Mutating a nanobody against a Halobacillus WYL domain-containing protein

The target is a WYL domain-containing protein from Halobacillus: MSDLMVRAKEEKAKIEIIYMSGQGTLTQRMIRVIAIRDTYILAYCFNRKEVRAFHTENILSAFPITNSRGVGA

The starting nanobody, numbered sequentially rather than by an antibody scheme, is: QVQLVESGGGLVQPGGSLRLSCAASGSTSSIINVGWYRQAPGEQRESVASMHDEDDILYADSVKGRFTISRDNAKNTVALQMNSLKPEDTAVYYCHAILLYRRVLSDYWGQGTQVTVSS

Here is the predicted structure of the unmutated complex.
Amino acid sequence: MSDLMVRAKEEKAKIEIIYMSGQGTLTQRMIRVIAIRDTYILAYCFNRKEVRAFHTENILSAFPITNSRGVGA
Amino acid sequence: QVQLVESGGGLVQPGGSLRLSCAASGSTSSIINVGWYRQAPGEQRESVASMHDEDDILYADSVKGRFTISRDNAKNTVALQMNSLKPEDTAVYYCHAILLYRRVLSDYWGQGTQVTVSS
Repeated sequence: MSDLMVRAKEEKAKIEIIYMSGQGTLTQRMIRVIAIRDTYILAYCFNRKEVRAFHTENILSAFPITNSRGVGA
Repeated sequence: QVQLVESGGGLVQPGGSLRLSCAASGSTSSIINVGWYRQAPGEQRESVASMHDEDDILYADSVKGRFTISRDNAKNTVALQMNSLKPEDTAVYYCHAILLYRRVLSDYWGQGTQVTVSS
């Protein structure tokens, strides 16, 4: 989790997270990380064109957005 | 709790410049992010510039190289320098702040200032 976030910030890469809201609702967010701190990350959310802070303990998973594998360059 | 007051909007010709300013008052030590949004009629409000600190700044692709967010350390203000303005930059511009206080995240908005770029 933290290594992916650091690399995503450094590379300005788009990643996907699953985030748990205060009512337990899970949301999928496509983001670009701006800042990483102990209790939150600050990120741009592409779907809403907004900057938002996410509590790190509520980020349940994160994955890079990858292109197809197994296809020649 | 914070209050945000924008200034500096107006009417300008294409290619011109404006400088927006946002004065923050209240519990300003809890602010973790400041930024500017804009909304044109009939459009979704969108982030234009965001600043966590001087090393963590994000601009919308449509304004990169033309707009610069900065802080005025003497006045507890955040500025948006807008150069090479285009008609599509016409919008109401809003100052925005994110606060973190005792693990609670909250958002605060200014009332907005109109920027009009007439062809």

All structures and effects on binding here come from computation, not from measurement.

Step 1 is L100->R in the binder's CDR3, where leucine rests against target Y40. The mutant is predicted to bind far worse, and it has no reliable placement on the target. A long, charged side chain probably suits this spot on the aromatic ring much less than a compact hydrophobic one.

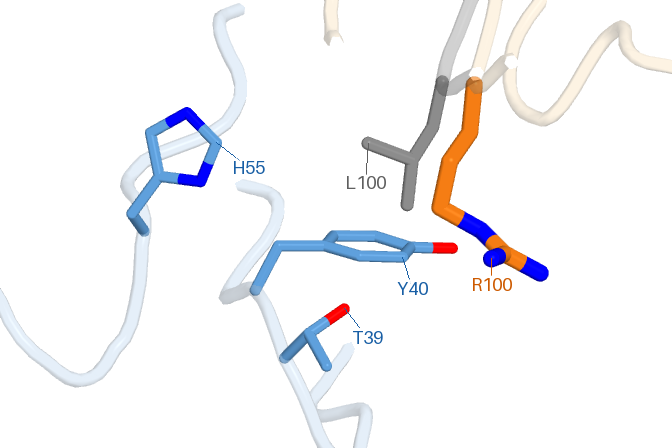
L100->R with target T39, Y40 and H55, showing the old side chain in gray, the new one in orange and target residues in blue. In every panel, a dashed line is a polar contact in that particular model; only those that persist from model to model count as bonds in the text.

Step 2 replaces the same leucine beside target Y40 with an acid, L100->D. This is computed to be unfavorable. Aspartate still touches Y40, but binder H52 loses its hydrogen bond to that tyrosine. With both charges falling behind, position 100 seems to prefer a nonpolar residue.

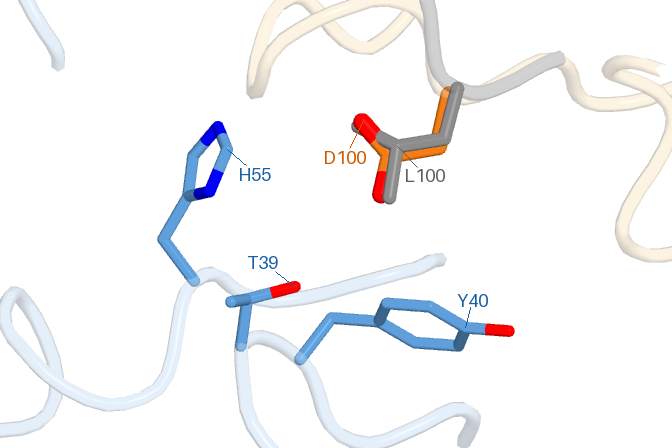
L100->D beside target T39, Y40 and H55.

Step 3 combines N33->L, D56->E and L105->F. In the starting design, N33 in CDR1 touches target L42, and L105 in CDR3 lies against A53 and H55. D56 in CDR2 forms salt bridges with target K9 and R37 and contacts I34 and A35. The combination is predicted to bind more tightly and becomes the reference for subsequent mutations. L33 now also reaches target V51, F105 adds Y40, and E56 keeps the salt bridges while lying along K9. Fuller coverage of the target's strands is a plausible reason, though this step cannot divide the credit.

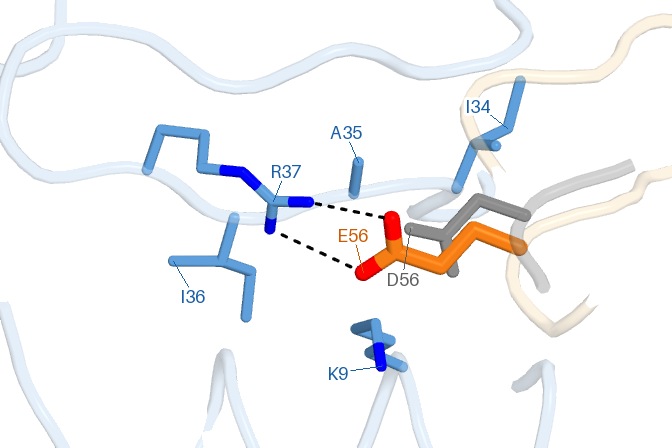
D56->E among target K9, I34, A35, I36 and R37.

Step 4, E56->S, changes the glutamate that pairs with target K9 and R37. It is predicted to diminish binding sharply, and no dependable bound arrangement emerges. Serine has neither the charge nor the reach, which suggests that these salt bridges anchor CDR2.

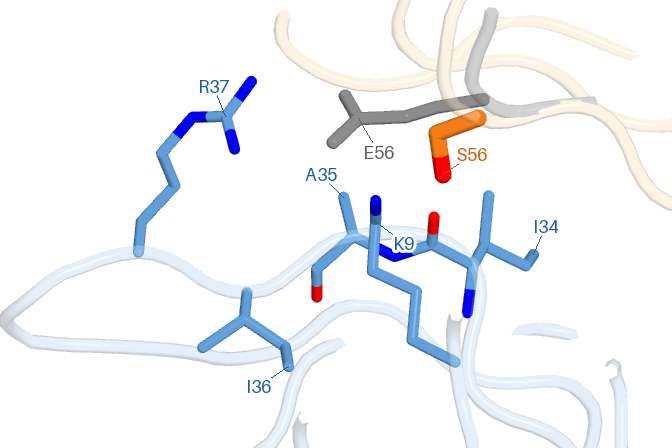
E56->S overlaid on the reference pose, with target K9, I34, A35, I36 and R37.

Step 5 makes D53->N, L58->F and F105->I. In CDR2, D53 pairs with target R37, and L58 contacts R32, I34 and Y44. F105 covers target Y40, A53 and H55. The variant comes out far behind in the prediction, with its position on the target uncertain. Losing an acid or an aromatic ring could each be responsible, but the mutations are not separated here.

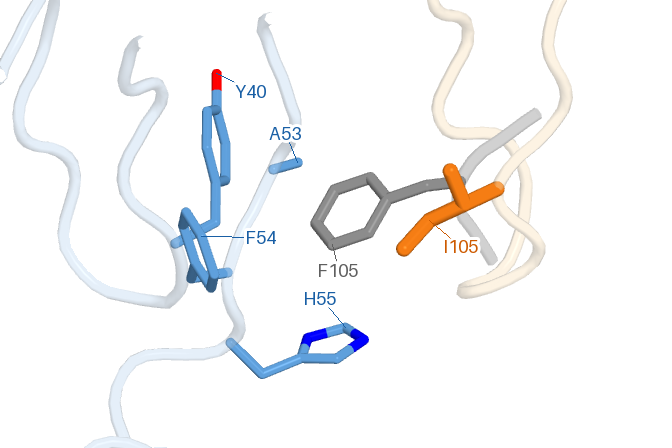
F105->I overlaid on the reference pose, with target Y40, A53, F54 and H55.

Step 6 is E54->R, a charge reversal at a CDR2 residue with no lasting target contact. It is predicted to boost binding and is carried into the new reference. The arginine has no steady partner either, and framework S47 loses its backbone hydrogen bond to target K49. The contacts do not explain the gain.

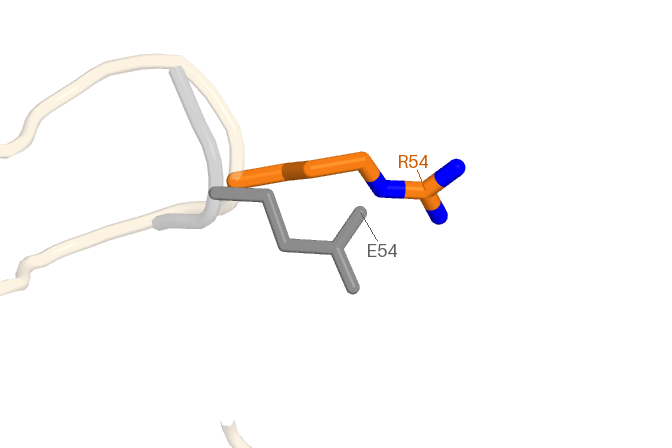
E54->R, with no target residue near enough to draw.

Step 7 pairs L33->R with L58->I. L33 sits on target L42 and V51, and L58 on R32, I34 and Y44. The pair is computed to be strongly unfavorable, leaving no trustworthy model of the complex. Placing a charge on the hydrophobic L42 and V51 patch is a likely cost, although the branching of isoleucine may also matter.

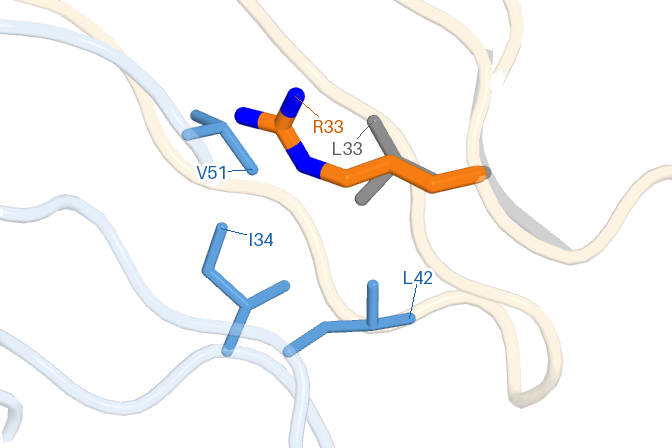
L33->R superimposed on the reference pose, with target I34, L42 and V51.

Step 8 makes L58->I at that same site together with S50->R, a CDR2 position where serine only grazes target I34 and V51. This variant is predicted to bind much more weakly and cannot be placed with confidence. There may be too little room for arginine. However, L58->I is shared with step 7 and could contribute to both losses.

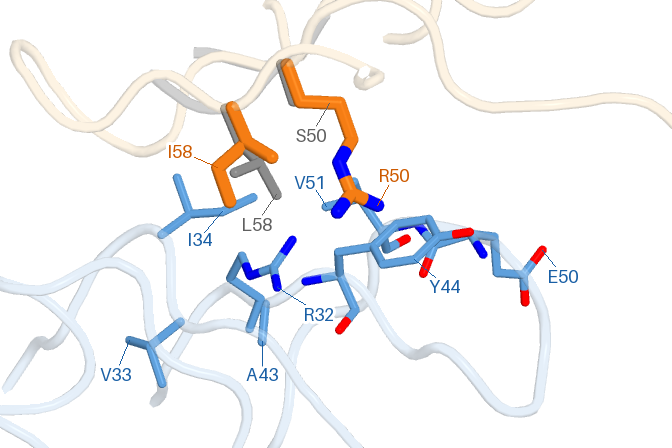
L58->I and S50->R overlaid on the reference pose, with target R32, V33, I34, A43, Y44, E50 and V51.

Step 9 brings I32->Y, E56->Y and F105->V. I32 in CDR1 touches target Y40 and L42, E56 bridges to K9 and R37, and F105 by now spans Y40, A53, F54 and H55. The prediction puts this variant far behind, without a well-defined binding mode. Removing the acid at 56 may be enough, judging from step 4, and the other mutations could add to the damage.

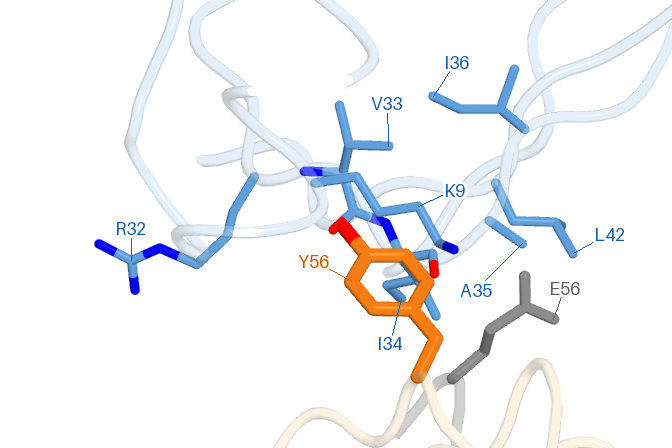
E56->Y overlaid on the reference pose, with target K9, R32, V33, I34, A35, I36 and L42.

Step 10 is D53->Y with R103->Q. In the current reference D53 only brushes target R37, while R103 in CDR3 makes a backbone hydrogen bond to target H55. The mutant is predicted to bind far worse. Q103 keeps that bond, but Y53 finds no stable partner, the nanobody shifts, and its L58 leaves target R32. I suspect position 53, since an acid can attract R37 even without close contact.

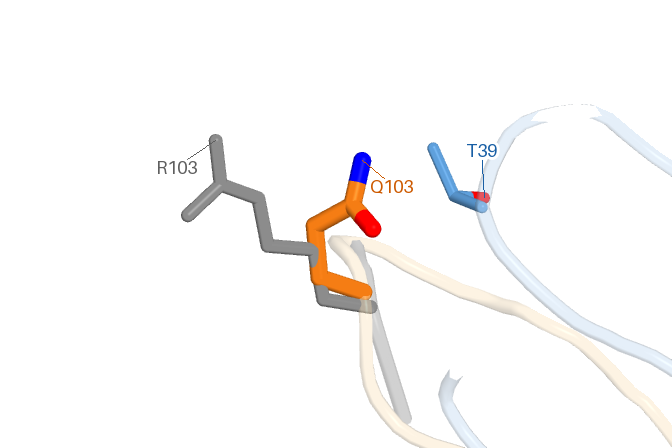
R103->Q near target T39.

Step 11 introduces L33->I and L58->Y, changing the leucine on target L42 and V51 and the one on R32, I34 and Y44. Together they are predicted to diminish binding greatly. I33 keeps only L42, and Y58 trades R32 for V51. Binder I98 loses target V51, and binder S47 leaves Y44 while regaining its backbone bond to K49. Disturbed packing around V51, from either mutation, may be the cause.

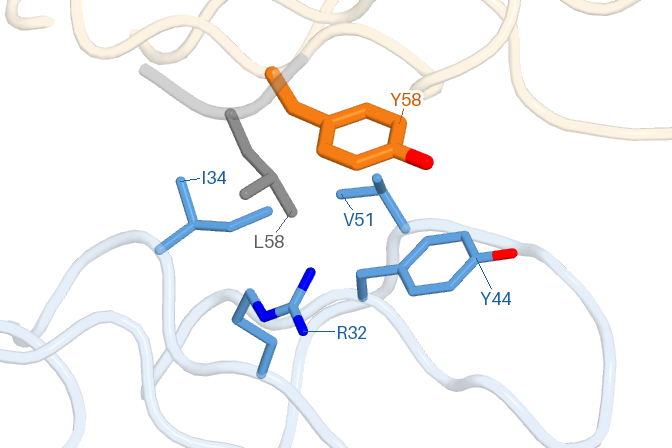
L58->Y with target R32, I34, Y44 and V51.

Step 12 combines I32->F, L33->I and H52->D. The CDR1 residues cover target Y40, L42 and V51. H52 in CDR2 touches target A35 and L42 and hydrogen-bonds to R37 and Y40. The set is computed to be highly unfavorable, and no convincing complex results. All the replaced residues border L42, so reshaping them together may spoil the fit around it.

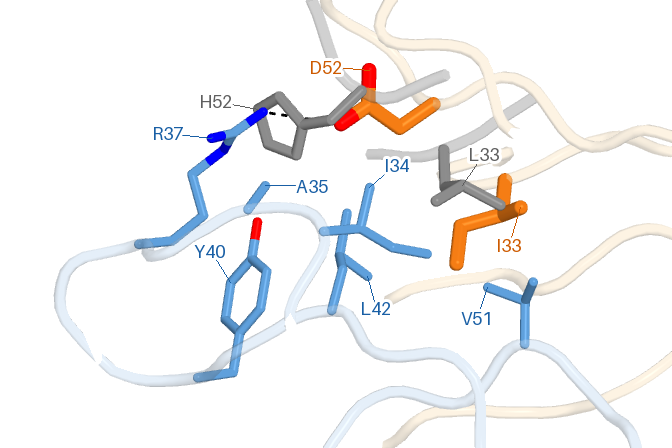
H52->D and L33->I with target I34, A35, R37, Y40, L42 and V51.

Step 13 is L58->F alone, at the site facing target R32, I34 and Y44. It is predicted to bind about as well as the reference and is not kept. Phenylalanine touches the same residues, while framework Q44, E46 and S47 gain contacts with target R48 and K49 to no net benefit. The ring seems tolerated, which points to the other mutations as the trouble in step 5.

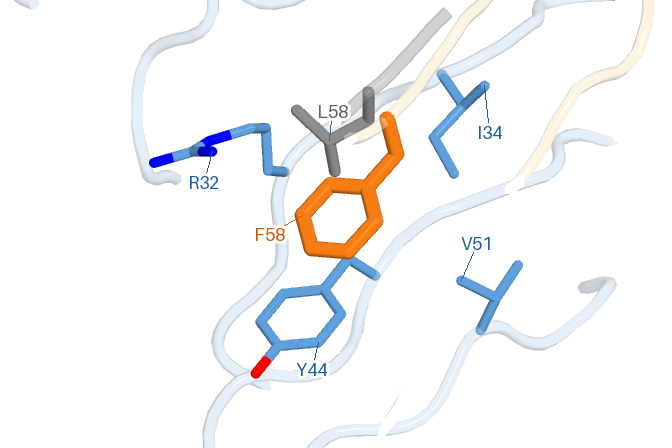
L58->F with target R32, I34, Y44 and V51.

Step 14, L33->Y, replaces the leucine on target L42 and V51. The mutant is predicted to bind more weakly. Tyrosine keeps both partners, but binder H52 loses its hydrogen bond to target Y40, and binder S47 and E56 lose their packing against Y44 and K9. Target E50 gains a salt bridge with binder R45 but also comes near the like charge of binder D107. The larger ring probably nudges the wider interface out of place.

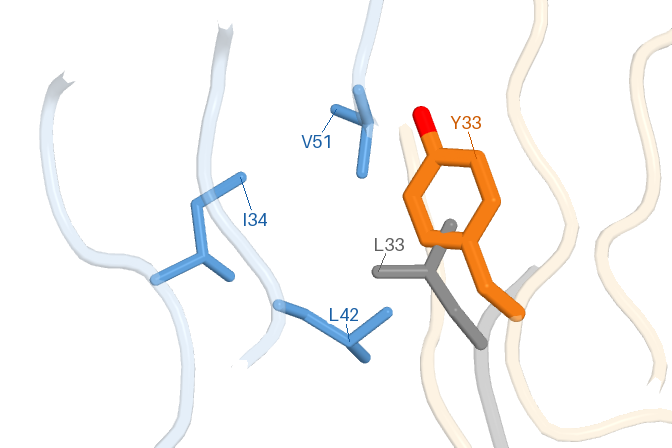
L33->Y against target I34, L42 and V51.

Step 15 makes L33->M, again over target L42 and V51, and D53->L, at the edge of target R37. The pair comes out far behind in the prediction. Methionine preserves the leucine's contacts, whereas L53 has no persistent partner. Binder L58 loses target R32, although binder S47 recovers its backbone bond to K49. The resemblance to step 10 suggests that losing D53 is costly, though methionine may share the blame.

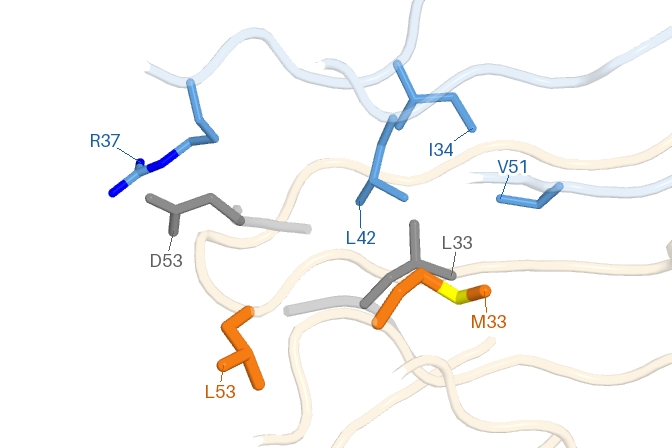
L33->M and D53->L with target I34, R37, L42 and V51.

Step 16, F105->L, restores the starting residue where phenylalanine covers target Y40, A53, F54 and H55. The reversion is predicted to bind far worse, and its placement becomes unreliable. The broad ring probably fills this surface better. Leucine did sit here in the starting complex, so the dependence on phenylalanine may have grown with the other mutations.

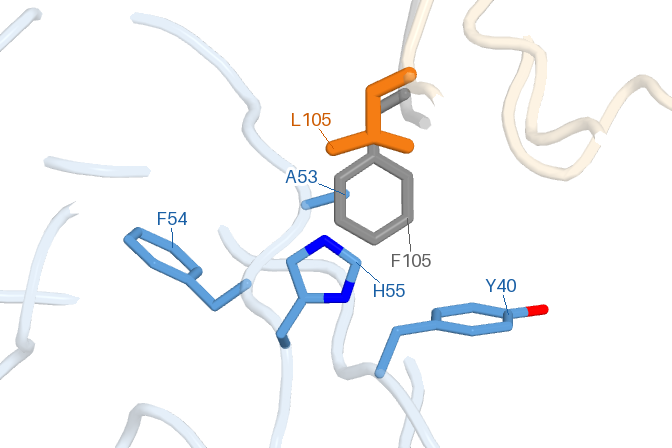
F105->L superimposed on the reference pose, with target Y40, A53, F54 and H55.

Step 17 is H52->W, D53->Q and F105->H. H52 lies among target A35, R37, Y40 and L42, D53 skims R37, and F105 covers the patch containing Y40 and H55. These mutations are predicted to diminish binding severely, with no clear bound geometry. Crowding by tryptophan, loss of the acid and a more polar ring at 105 are all plausible causes.

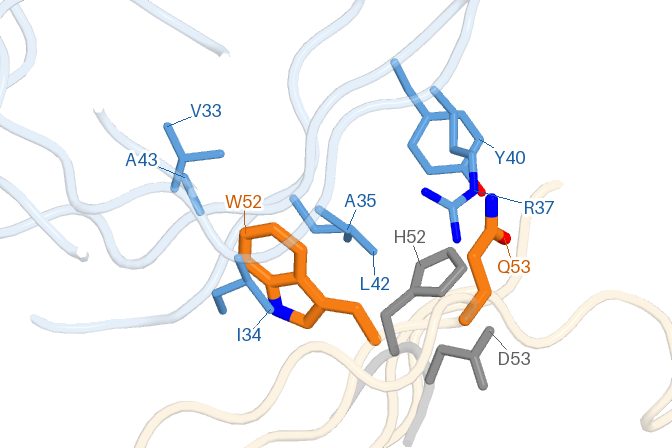
H52->W and D53->Q overlaid on the reference pose, with target V33, I34, A35, R37, Y40, L42 and A43.

Step 18 pairs H52->S with L58->D. The histidine hydrogen-bonds to target R37 and Y40 and touches A35 and L42, while the leucine meets R32, I34 and Y44. This variant is predicted to bind better and becomes the reference. S52 retains only the hydrogen bond to R37, and D58 forms a salt bridge with R32 while still touching I34. Framework Q44, E46 and S47 engage target R48 and K49, and binder F105 loses F54. The new charge pair is an attractive explanation, especially as the same framework contacts brought no gain in step 13, but neither mutation is tested alone.

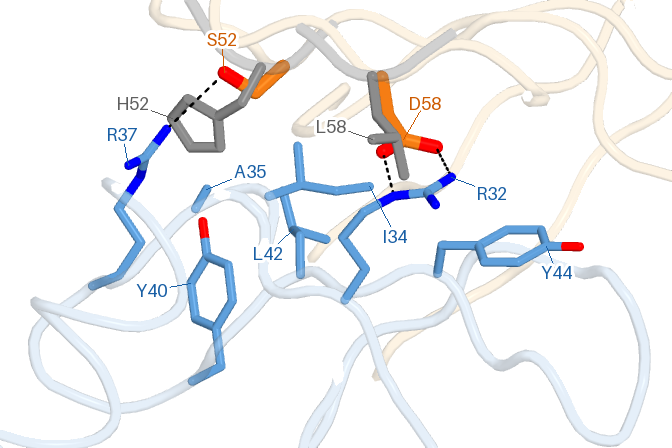
H52->S and L58->D with target R32, I34, A35, R37, Y40, L42 and Y44.

Step 19, R103->D, reverses the charge of the residue whose backbone hydrogen-bonds to target H55. Predicted binding is essentially unchanged, and the reference keeps arginine. Aspartate makes only glancing contact with H55, so neither that bond nor the positive charge appears essential.

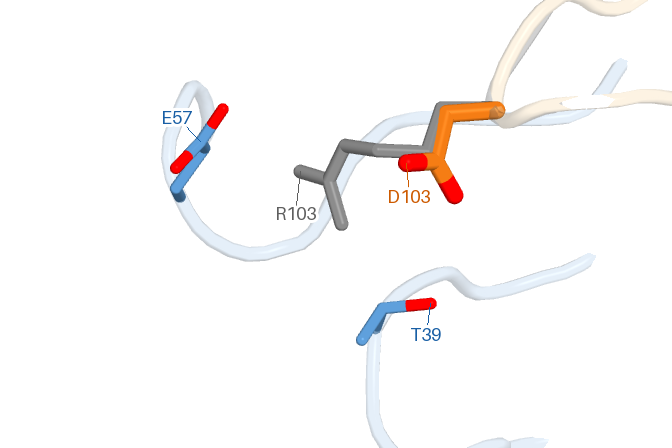
R103->D near target T39 and E57.

The best design is the one from step 18, which is predicted to bind far better than the start. It carries N33->L, H52->S, E54->R, D56->E, L58->D and L105->F: QVQLVESGGGLVQPGGSLRLSCAASGSTSSIILVGWYRQAPGEQRESVASMSDRDEIDYADSVKGRFTISRDNAKNTVALQMNSLKPEDTAVYYCHAILLYRRVFSDYWGQGTQVTVSS

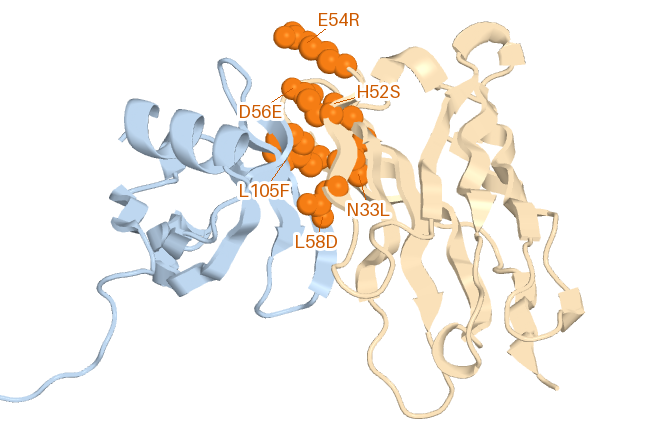
The final complex, with the target in pale blue, the binder in pale orange and side chains that differ from the start as orange spheres.

The predictions favor a binder that covers the target's exposed strands with hydrophobic side chains. Binder I32 and L33 lie over target Y40, L42 and V51, binder I98 meets V51 and R52, and binder L100 and F105 both touch Y40, with F105 extending to A53 and H55. Single mutations support leucine over either charge at 100, leucine over tyrosine at 33, and phenylalanine over leucine at 105.

They also favor acids in CDR2 facing the target's basic residues. The clearest case is binder E56, paired with target K9 and R37. Binder D53 opposite R37, D58 opposite R32 and the small polar S52 are supported only by combined mutations. Binder R54 is favorable for unclear reasons, and it ends up against target R37 despite their like charges. Around this core, binder Y59 and D61 also engage target R32, while framework Y37, Q44, E46 and S47 hold the target stretch from R48 to V51, partly through backbone hydrogen bonds.

The changes to avoid, according to the predictions, are a charge at 100, a smaller side chain at 105, a bulky ring at 33 and loss of the acid at 56. More tentatively, avoid replacing D53 or putting arginine at 33 or 50. Position 103 looks comparatively forgiving, and 58 accepts phenylalanine in place of leucine, although the design with the best predicted binding has aspartate there.